User: The target is a TetR/AcrR family transcriptional regulator from a Xanthomonadales bacterium.

Target sequence: MESPDPRRQRSRAALLAAFFDQVLRLRYDQISIAGLIAQAGVARSTFYEHFDSKDSLLAESLQFPLAPLADLVSEQPSLSRAEAALAHLWQNRQLAAGLLQGAVGRRVLRVLQQMIGERLSGRGPYRLPLELVAVQLAGAMFASLDAWLRGGGPTARDLAVAMAASTTAARAALRVAR

Starting binder: MRRDDDDDDDDFLEEFLSRLGLSSEQRPLYLIAYLYFMFAVESGVDLPPPLERVLKKVFKIFEALRR

Co-folded model of the target and the binder:
Amino acid sequence: MESPDPRRQRSRAALLAAFFDQVLRLRYDQISIAGLIAQAGVARSTFYEHFDSKDSLLAESLQFPLAPLADLVSEQPSLSRAEAALAHLWQNRQLAAGLLQGAVGRRVLRVLQQMIGERLSGRGPYRLPLELVAVQLAGAMFASLDAWLRGGGPTARDLAVAMAASTTAARAALRVAR
Amino acid sequence: MRRDDDDDDDDFLEEFLSRLGLSSEQRPLYLIAYLYFMFAVESGVDLPPPLERVLKKVFKIFEALRR
Repeated sequence: MESPDPRRQRSRAALLAAFFDQVLRLRYDQISIAGLIAQAGVARSTFYEHFDSKDSLLAESLQFPLAPLADLVSEQPSLSRAEAALAHLWQNRQLAAGLLQGAVGRRVLRVLQQMIGERLSGRGPYRLPLELVAVQLAGAMFASLDAWLRGGGPTARDLAVAMAASTTAARAALRVAR
Repeated sequence: MRRDDDDDDDDFLEEFLSRLGLSSEQRPLYLIAYLYFMFAVESGVDLPPPLERVLKKVFKIFEALRR
């Protein structure tokens, strides 16, 4: 398969840029698909080539920030990337705690679950349906992160090491041996 | 003799965001943009110009808010 279509990449980038610009000026409920496509200079049909909804655009915006945590379910997770992610969250912890609360927190958790499920797909069999495995692993990370951002204690590095170790153990326990 | 590191930064951020009229829902979205930029830079990812331009603006806002 050849490289991705440059037009498609430009359209995706323009939509993300419009989204990030509008969050500086508008509440989330004021951001509309019509406003996004107008600012990005793309047709409505082009938006739907990339995204189902405003919420799926939000999920796209979370892919980079959540990847270091989602990757903890990998066979060889990067502790340095996880530590860096946790350090950035700690450095901004009052805002980061808001990411884990209310309607926003539920969306963030759902995205993390989806990202973990994608990473585990095809790597079974598992003791539970894949959706429930992803829920368990994401839930543990989310709860640990939420408690840590509110109460502190361990360093970002110590938390990254602990999360990687506990995620590895939980994933192993949920797999059926082959 | 003060323990005013993170607490003073948090108070400033709250007041600045309040002056901008940001809702609590908007505050997490600012952080997402900031983190997106930081991880792209740390990973050496080339950002298309329109995305890079916006994210640099977000980064400058966050750096100003920290001080």

Model: All structures and effects described here are computed, and none has been confirmed by experiment.

User: What does E14T/Y36T do to the binder?

Model: Glu14 grazes target Gln94, while Tyr36 rests against target Phe20, Ser61, Phe64 and Pro65. Predicted affinity decreases sharply, and no reliable bound structure emerges. Threonine is probably too small to fill the ring's place, though both mutations may contribute.

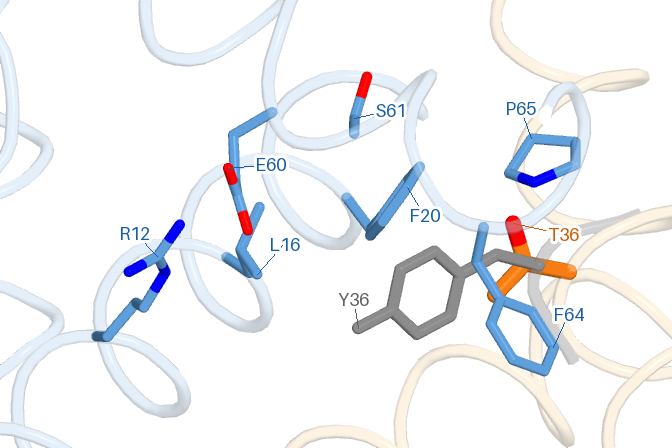
Y36T near target Phe20, Ser61, Phe64 and Pro65, with the old side chain gray, the new one orange and target residues blue. In every panel, a dashed line is a polar contact in that particular model; only those that persist from model to model count as bonds in the text.

User: What about I32P/P50H?

Model: Ile32 nestles against target Ser61, Leu62 and Leu99; Pro50 just reaches target Ala17. This candidate is a far poorer predicted binder, with no dependable placement. Proline lacks the backbone NH a helix needs, so it may disrupt helix 2 while sacrificing isoleucine's packing.

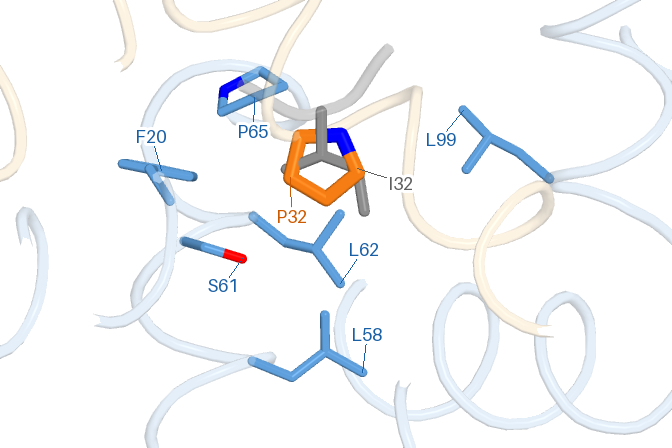
I32P overlaid on the earlier pose, near target Ser61, Leu62 and Leu99.

User: And F39T alone?

Model: Phe39 touches target Phe64, Pro65, Ala85 and His88. The predicted effect is positive, making this the current lead. Thr39 contacts target Phe64 and Pro68, and binder Glu42 now leans on target His88. The ring may have been too bulky for a close fit.

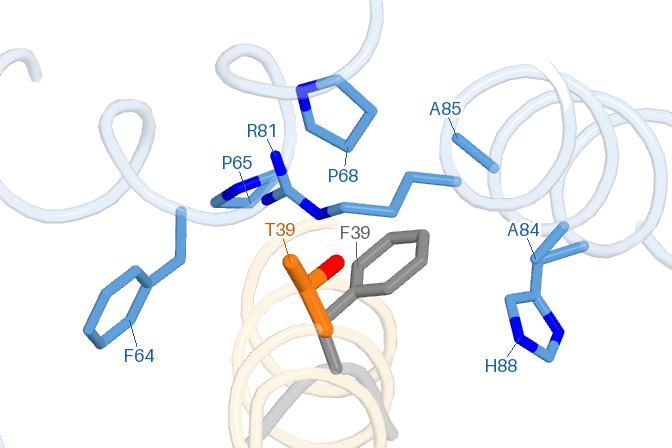
F39T among target Phe64, Pro65, Pro68 and His88.

User: How does L35P/L55A compare with that lead?

Model: Leu35 meets target Pro65, His88 and Leu89, and Leu55 lies on target Phe20. The pair is expected to hurt badly, leaving the binding position uncertain. Lost hydrophobic surface or a proline-distorted helix could each be responsible.

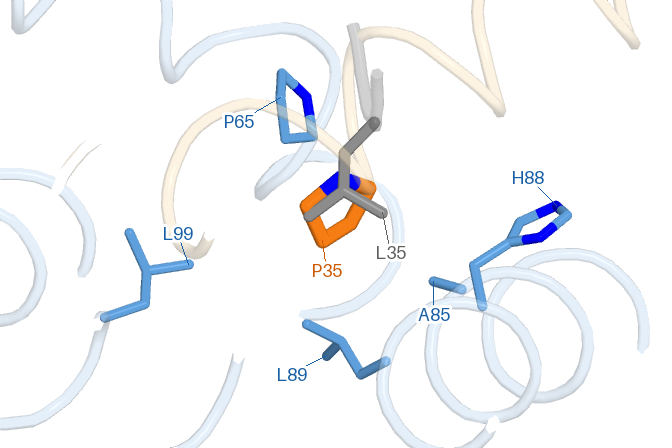
L35P overlaid on the earlier pose, near target Pro65, His88 and Leu89.

User: What happens with D6P/L17K?

Model: Asp6 skims target Arg93, and Leu17 touches target Leu95. Predicted affinity is essentially unchanged, so the lead stays. Neither replacement holds a lasting contact, while binder Tyr36 picks up target Leu16. Both original contacts appear dispensable.

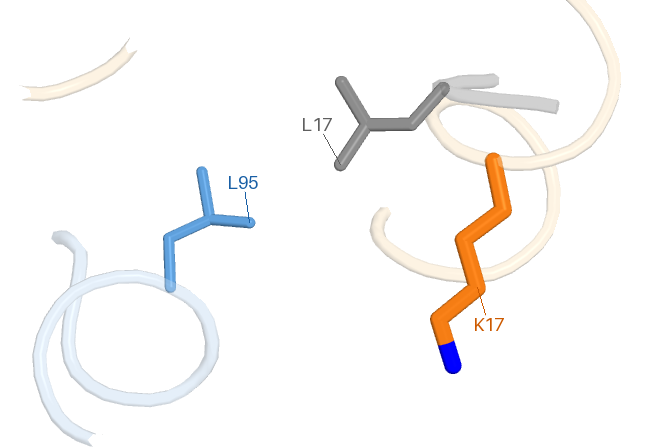
L17K beside target Leu95.

User: And D6N/L31P?

Model: Asp6 again only skims target Arg93, whereas Leu31 sits against target Asn92, Leu95 and Ala96. The candidate is predicted to bind worse and is dropped. Asn6 has no stable partner, Pro31 touches target Leu95 and Leu99, and binder Gln26 loses its hydrogen bond to the target Leu26 backbone. Since position 6 tolerated the previous change, proline in helix 2 is the likelier cause.

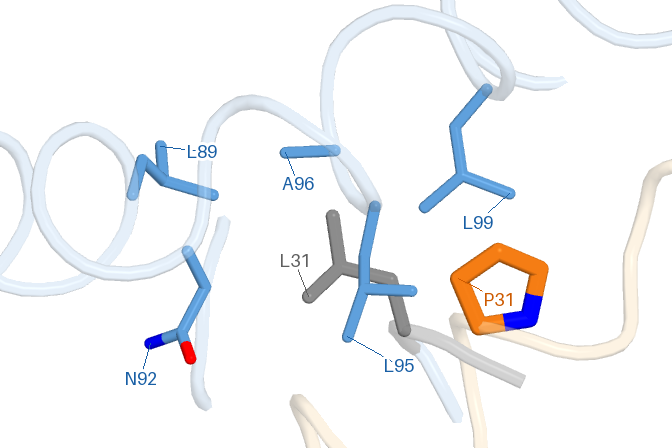
L31P near target Asn92, Leu95, Ala96 and Leu99.

User: What does P28E/E42D do?

Model: Pro28 contacts target Gly98 and Leu99, and Glu42 hydrogen-bonds to target His88. Predicted affinity increases, and both mutations join the current lead. Glu28 keeps those neighbors and adds a hydrogen bond to the target Leu99 backbone. The shorter Asp42 still bonds to His88 and touches target Ala84. The added bond might help, but neither mutation is tried alone.

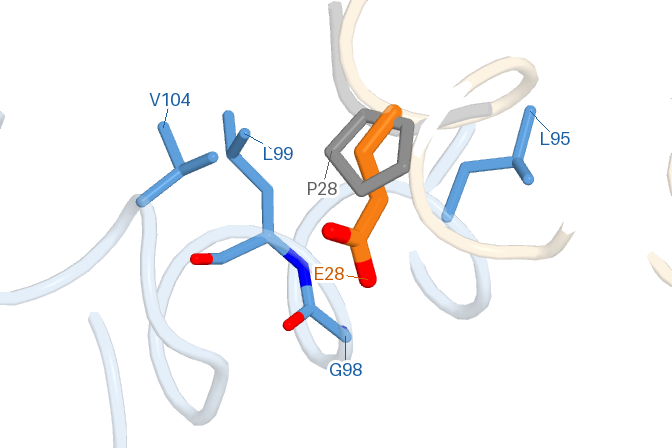
P28E beside target Leu95, Gly98 and Leu99.

User: What about Y36F?

Model: Tyr36 still lies against target Phe20, Ser61, Phe64 and Pro65. The predicted effect is strongly negative, with no trustworthy complex, so the lead keeps tyrosine. Only a hydroxyl is removed, and the contacts show no hydrogen bond to the target that would explain the drop.

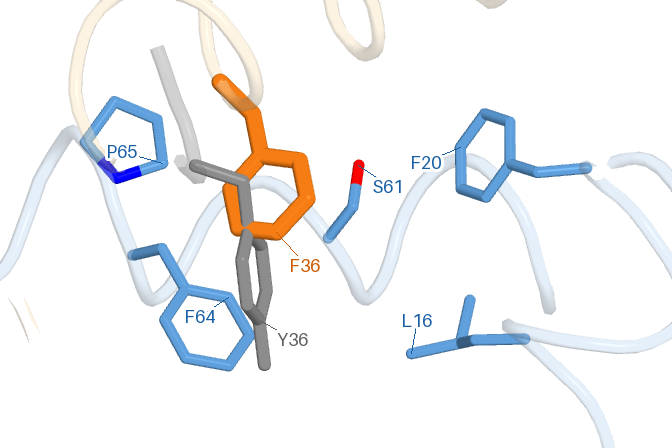
Y36F among target Phe20, Ser61, Phe64 and Pro65.

User: And the combination S24Q/Y36F?

Model: Ser24 has no consistent target partner, and Tyr36 has the same neighbors as before. Predicted binding is about level with the lead, which stays. Phe36 retains tyrosine's contacts, while Gln24 brushes target Leu95. The hydroxyl therefore seems not to be essential. Such a faint new contact hardly explains the recovery, so Y36F's effect remains uncertain.

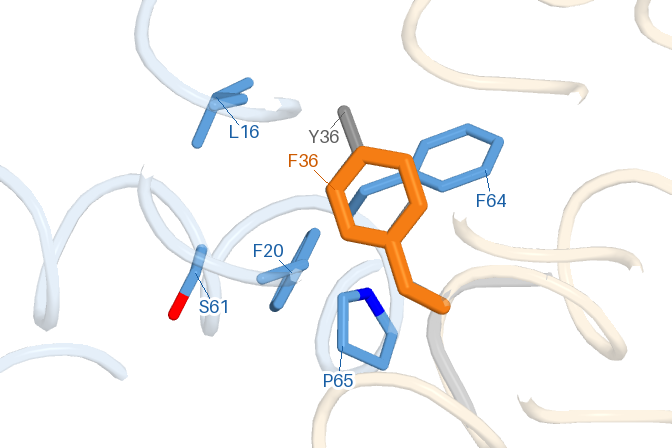
Y36F with target Leu16, Phe20, Ser61, Phe64 and Pro65.

User: How does Q26L/R66S fare?

Model: Binder Gln26 touches target Leu26 and Arg27 and hydrogen-bonds to the Leu26 backbone. Arg66 grazes target Gln91 and Asn92. The candidate is predicted to bind much worse and has no convincing pose. Leucine's side chain cannot hydrogen-bond, so a polar anchor may be lost, although R66S could contribute.

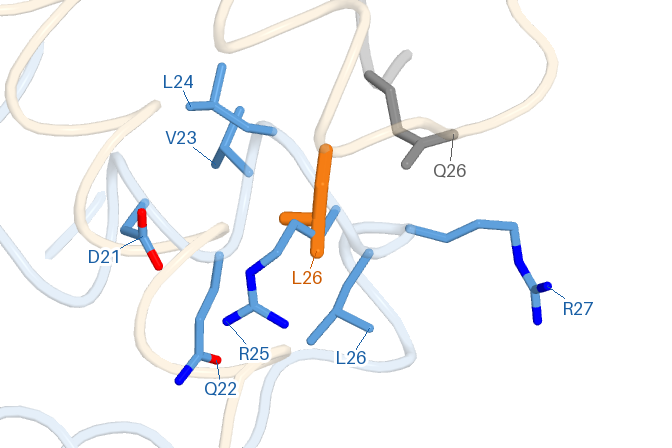
Q26L overlaid on the earlier pose, near target Val23, Leu26 and Arg27.

User: What about F16N/A33G/V54A?

Model: Phe16 makes no persistent target contact, Ala33 touches target Phe20, and Val54 meets target Ala17, Phe20 and Asp21. This is a better predicted binder and becomes the current lead. Asn16 brushes target Leu24 and Arg25, Gly33 only grazes Phe20, and Ala54 keeps valine's partners. Binder Gln26 gains a hydrogen bond to the target Val23 backbone, while binder Val58 and Ile61 reach target Phe20 and Leu24, respectively. Smaller side chains may let the helices settle closer, but the credit cannot be divided.

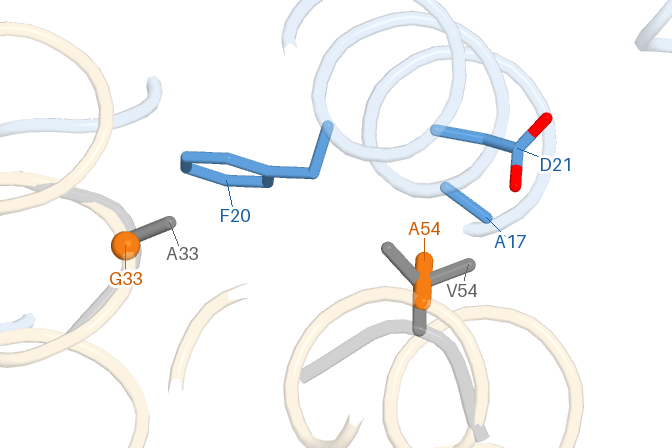
V54A and A33G near target Ala17, Phe20 and Asp21.

User: And S24Q/Y30A?

Model: Ser24 now skims target Leu95, and Tyr30 rests on target Val23 and Leu24. Together the mutations are expected to help, and both enter the current lead. Gln24 and Ala30 touch those respective partners only lightly. Binder Leu22 gains target Leu24 and binder Gln26 regains packing against target Leu26, while helix 3 loses some contacts. Removing the ring may make room for Leu22, though Gln24 could also matter.

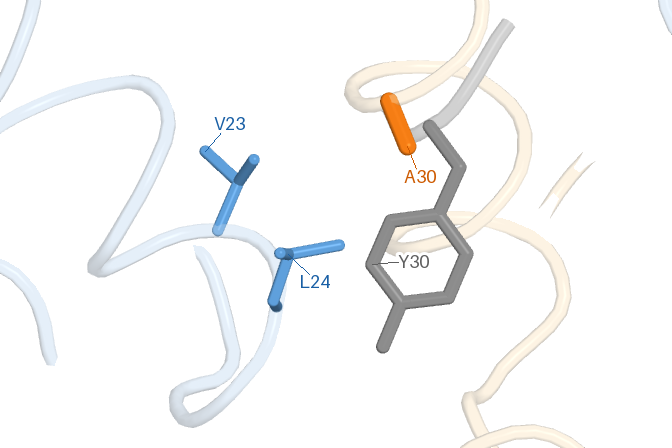
Y30A beside target Val23 and Leu24.

User: What does D9N/P48E/K57H change?

Model: Asp9 has no regular target contact, Pro48 touches target Ala13, and Lys57 forms a salt bridge with target Asp21. The predicted effect is neutral, so none is kept. Asn9 stays unengaged, Glu48 still meets Ala13, and His57 trades the bridge for contact with target Leu24. The bridge may be worth little, or the new packing may offset its loss.

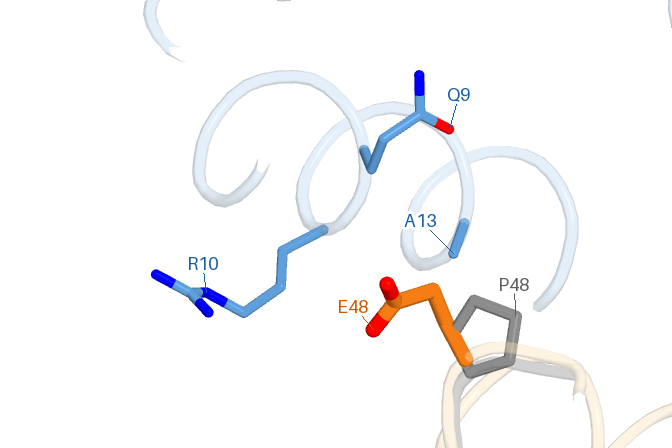
P48E near target Gln9, Arg10 and Ala13.

User: How about M38L/V58F?

Model: Met38 lies on target His88, and Val58 on target Leu24. Predicted affinity decreases, and the lead stands. Leu38 keeps His88, and Phe58 reaches both Leu24 and target Phe20. However, binder Leu35, Ser43 and Phe62 lose their contacts with target Leu89, Arg81 and Asn92, respectively. The larger ring or the branched leucine may nudge the binder out of place.

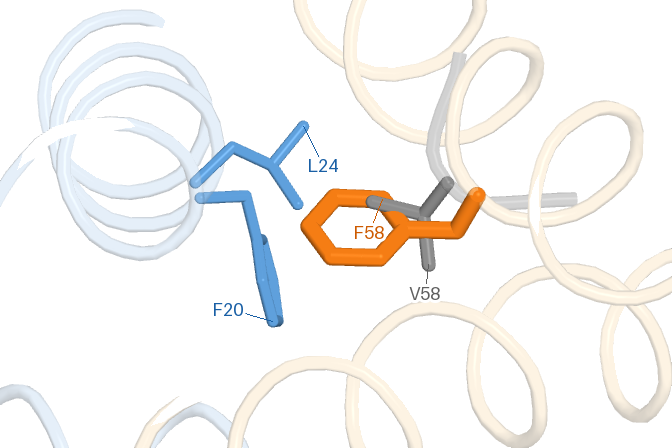
V58F beside target Phe20 and Leu24.

User: And S43E?

Model: Ser43 hydrogen-bonds to target Arg81. Predicted affinity hardly moves, so serine stays. Glu43 lies along Arg81 and forms a salt bridge, while binder Thr39 loses target Pro68. The charge pair perhaps just replaces what the hydrogen bond provided.

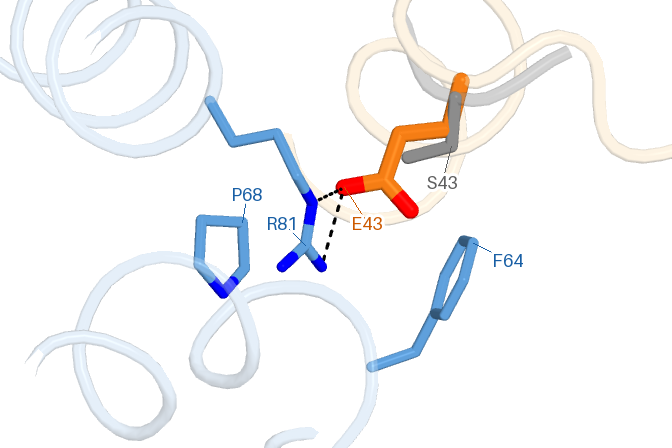
S43E near target Phe64, Pro68 and Arg81.

User: Which design is best overall?

Model: The lead carrying F16N/S24Q/P28E/Y30A/A33G/F39T/E42D/V54A is predicted to bind far better than the start, with a confidently modelled interface.

Final binder: MRRDDDDDDDDFLEENLSRLGLSQEQRELALIGYLYFMTAVDSGVDLPPPLERALKKVFKIFEALRR

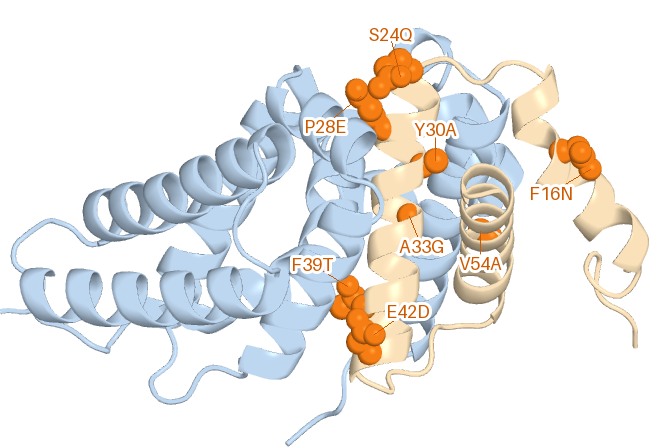
The final complex, with the target pale blue, the binder pale orange and side chains that differ from the start as orange spheres.

User: What does this target want from a binder?

Model: The predictions favor an intact helix 2 with a hydrophobic face. Binder Leu31, Ile32, Leu35 and an aromatic ring at 36, most safely tyrosine, cover target Phe20, Leu62, Phe64, Pro65, Leu89, Leu95 and Leu99. From helix 3, binder Leu51, Leu55 and Val58 add packing against target Phe20 and Leu24.

Around that core, they favor polar side chains: binder Gln26 for the backbone of target Val23 and Leu26, Asp42 for target His88, and serine or glutamate at 43 for target Arg81. Glutamate at 28 also suits the model, although its backbone hydrogen bond does not persist in the final design.

Smaller residues are favored at binder position 39 and, on evidence from combined mutations only, at 30, 33 and 54. Those combinations also warn against proline at 31, 32 or 35, threonine at 36, leucine at 26, and leucine at 38 paired with phenylalanine at 58.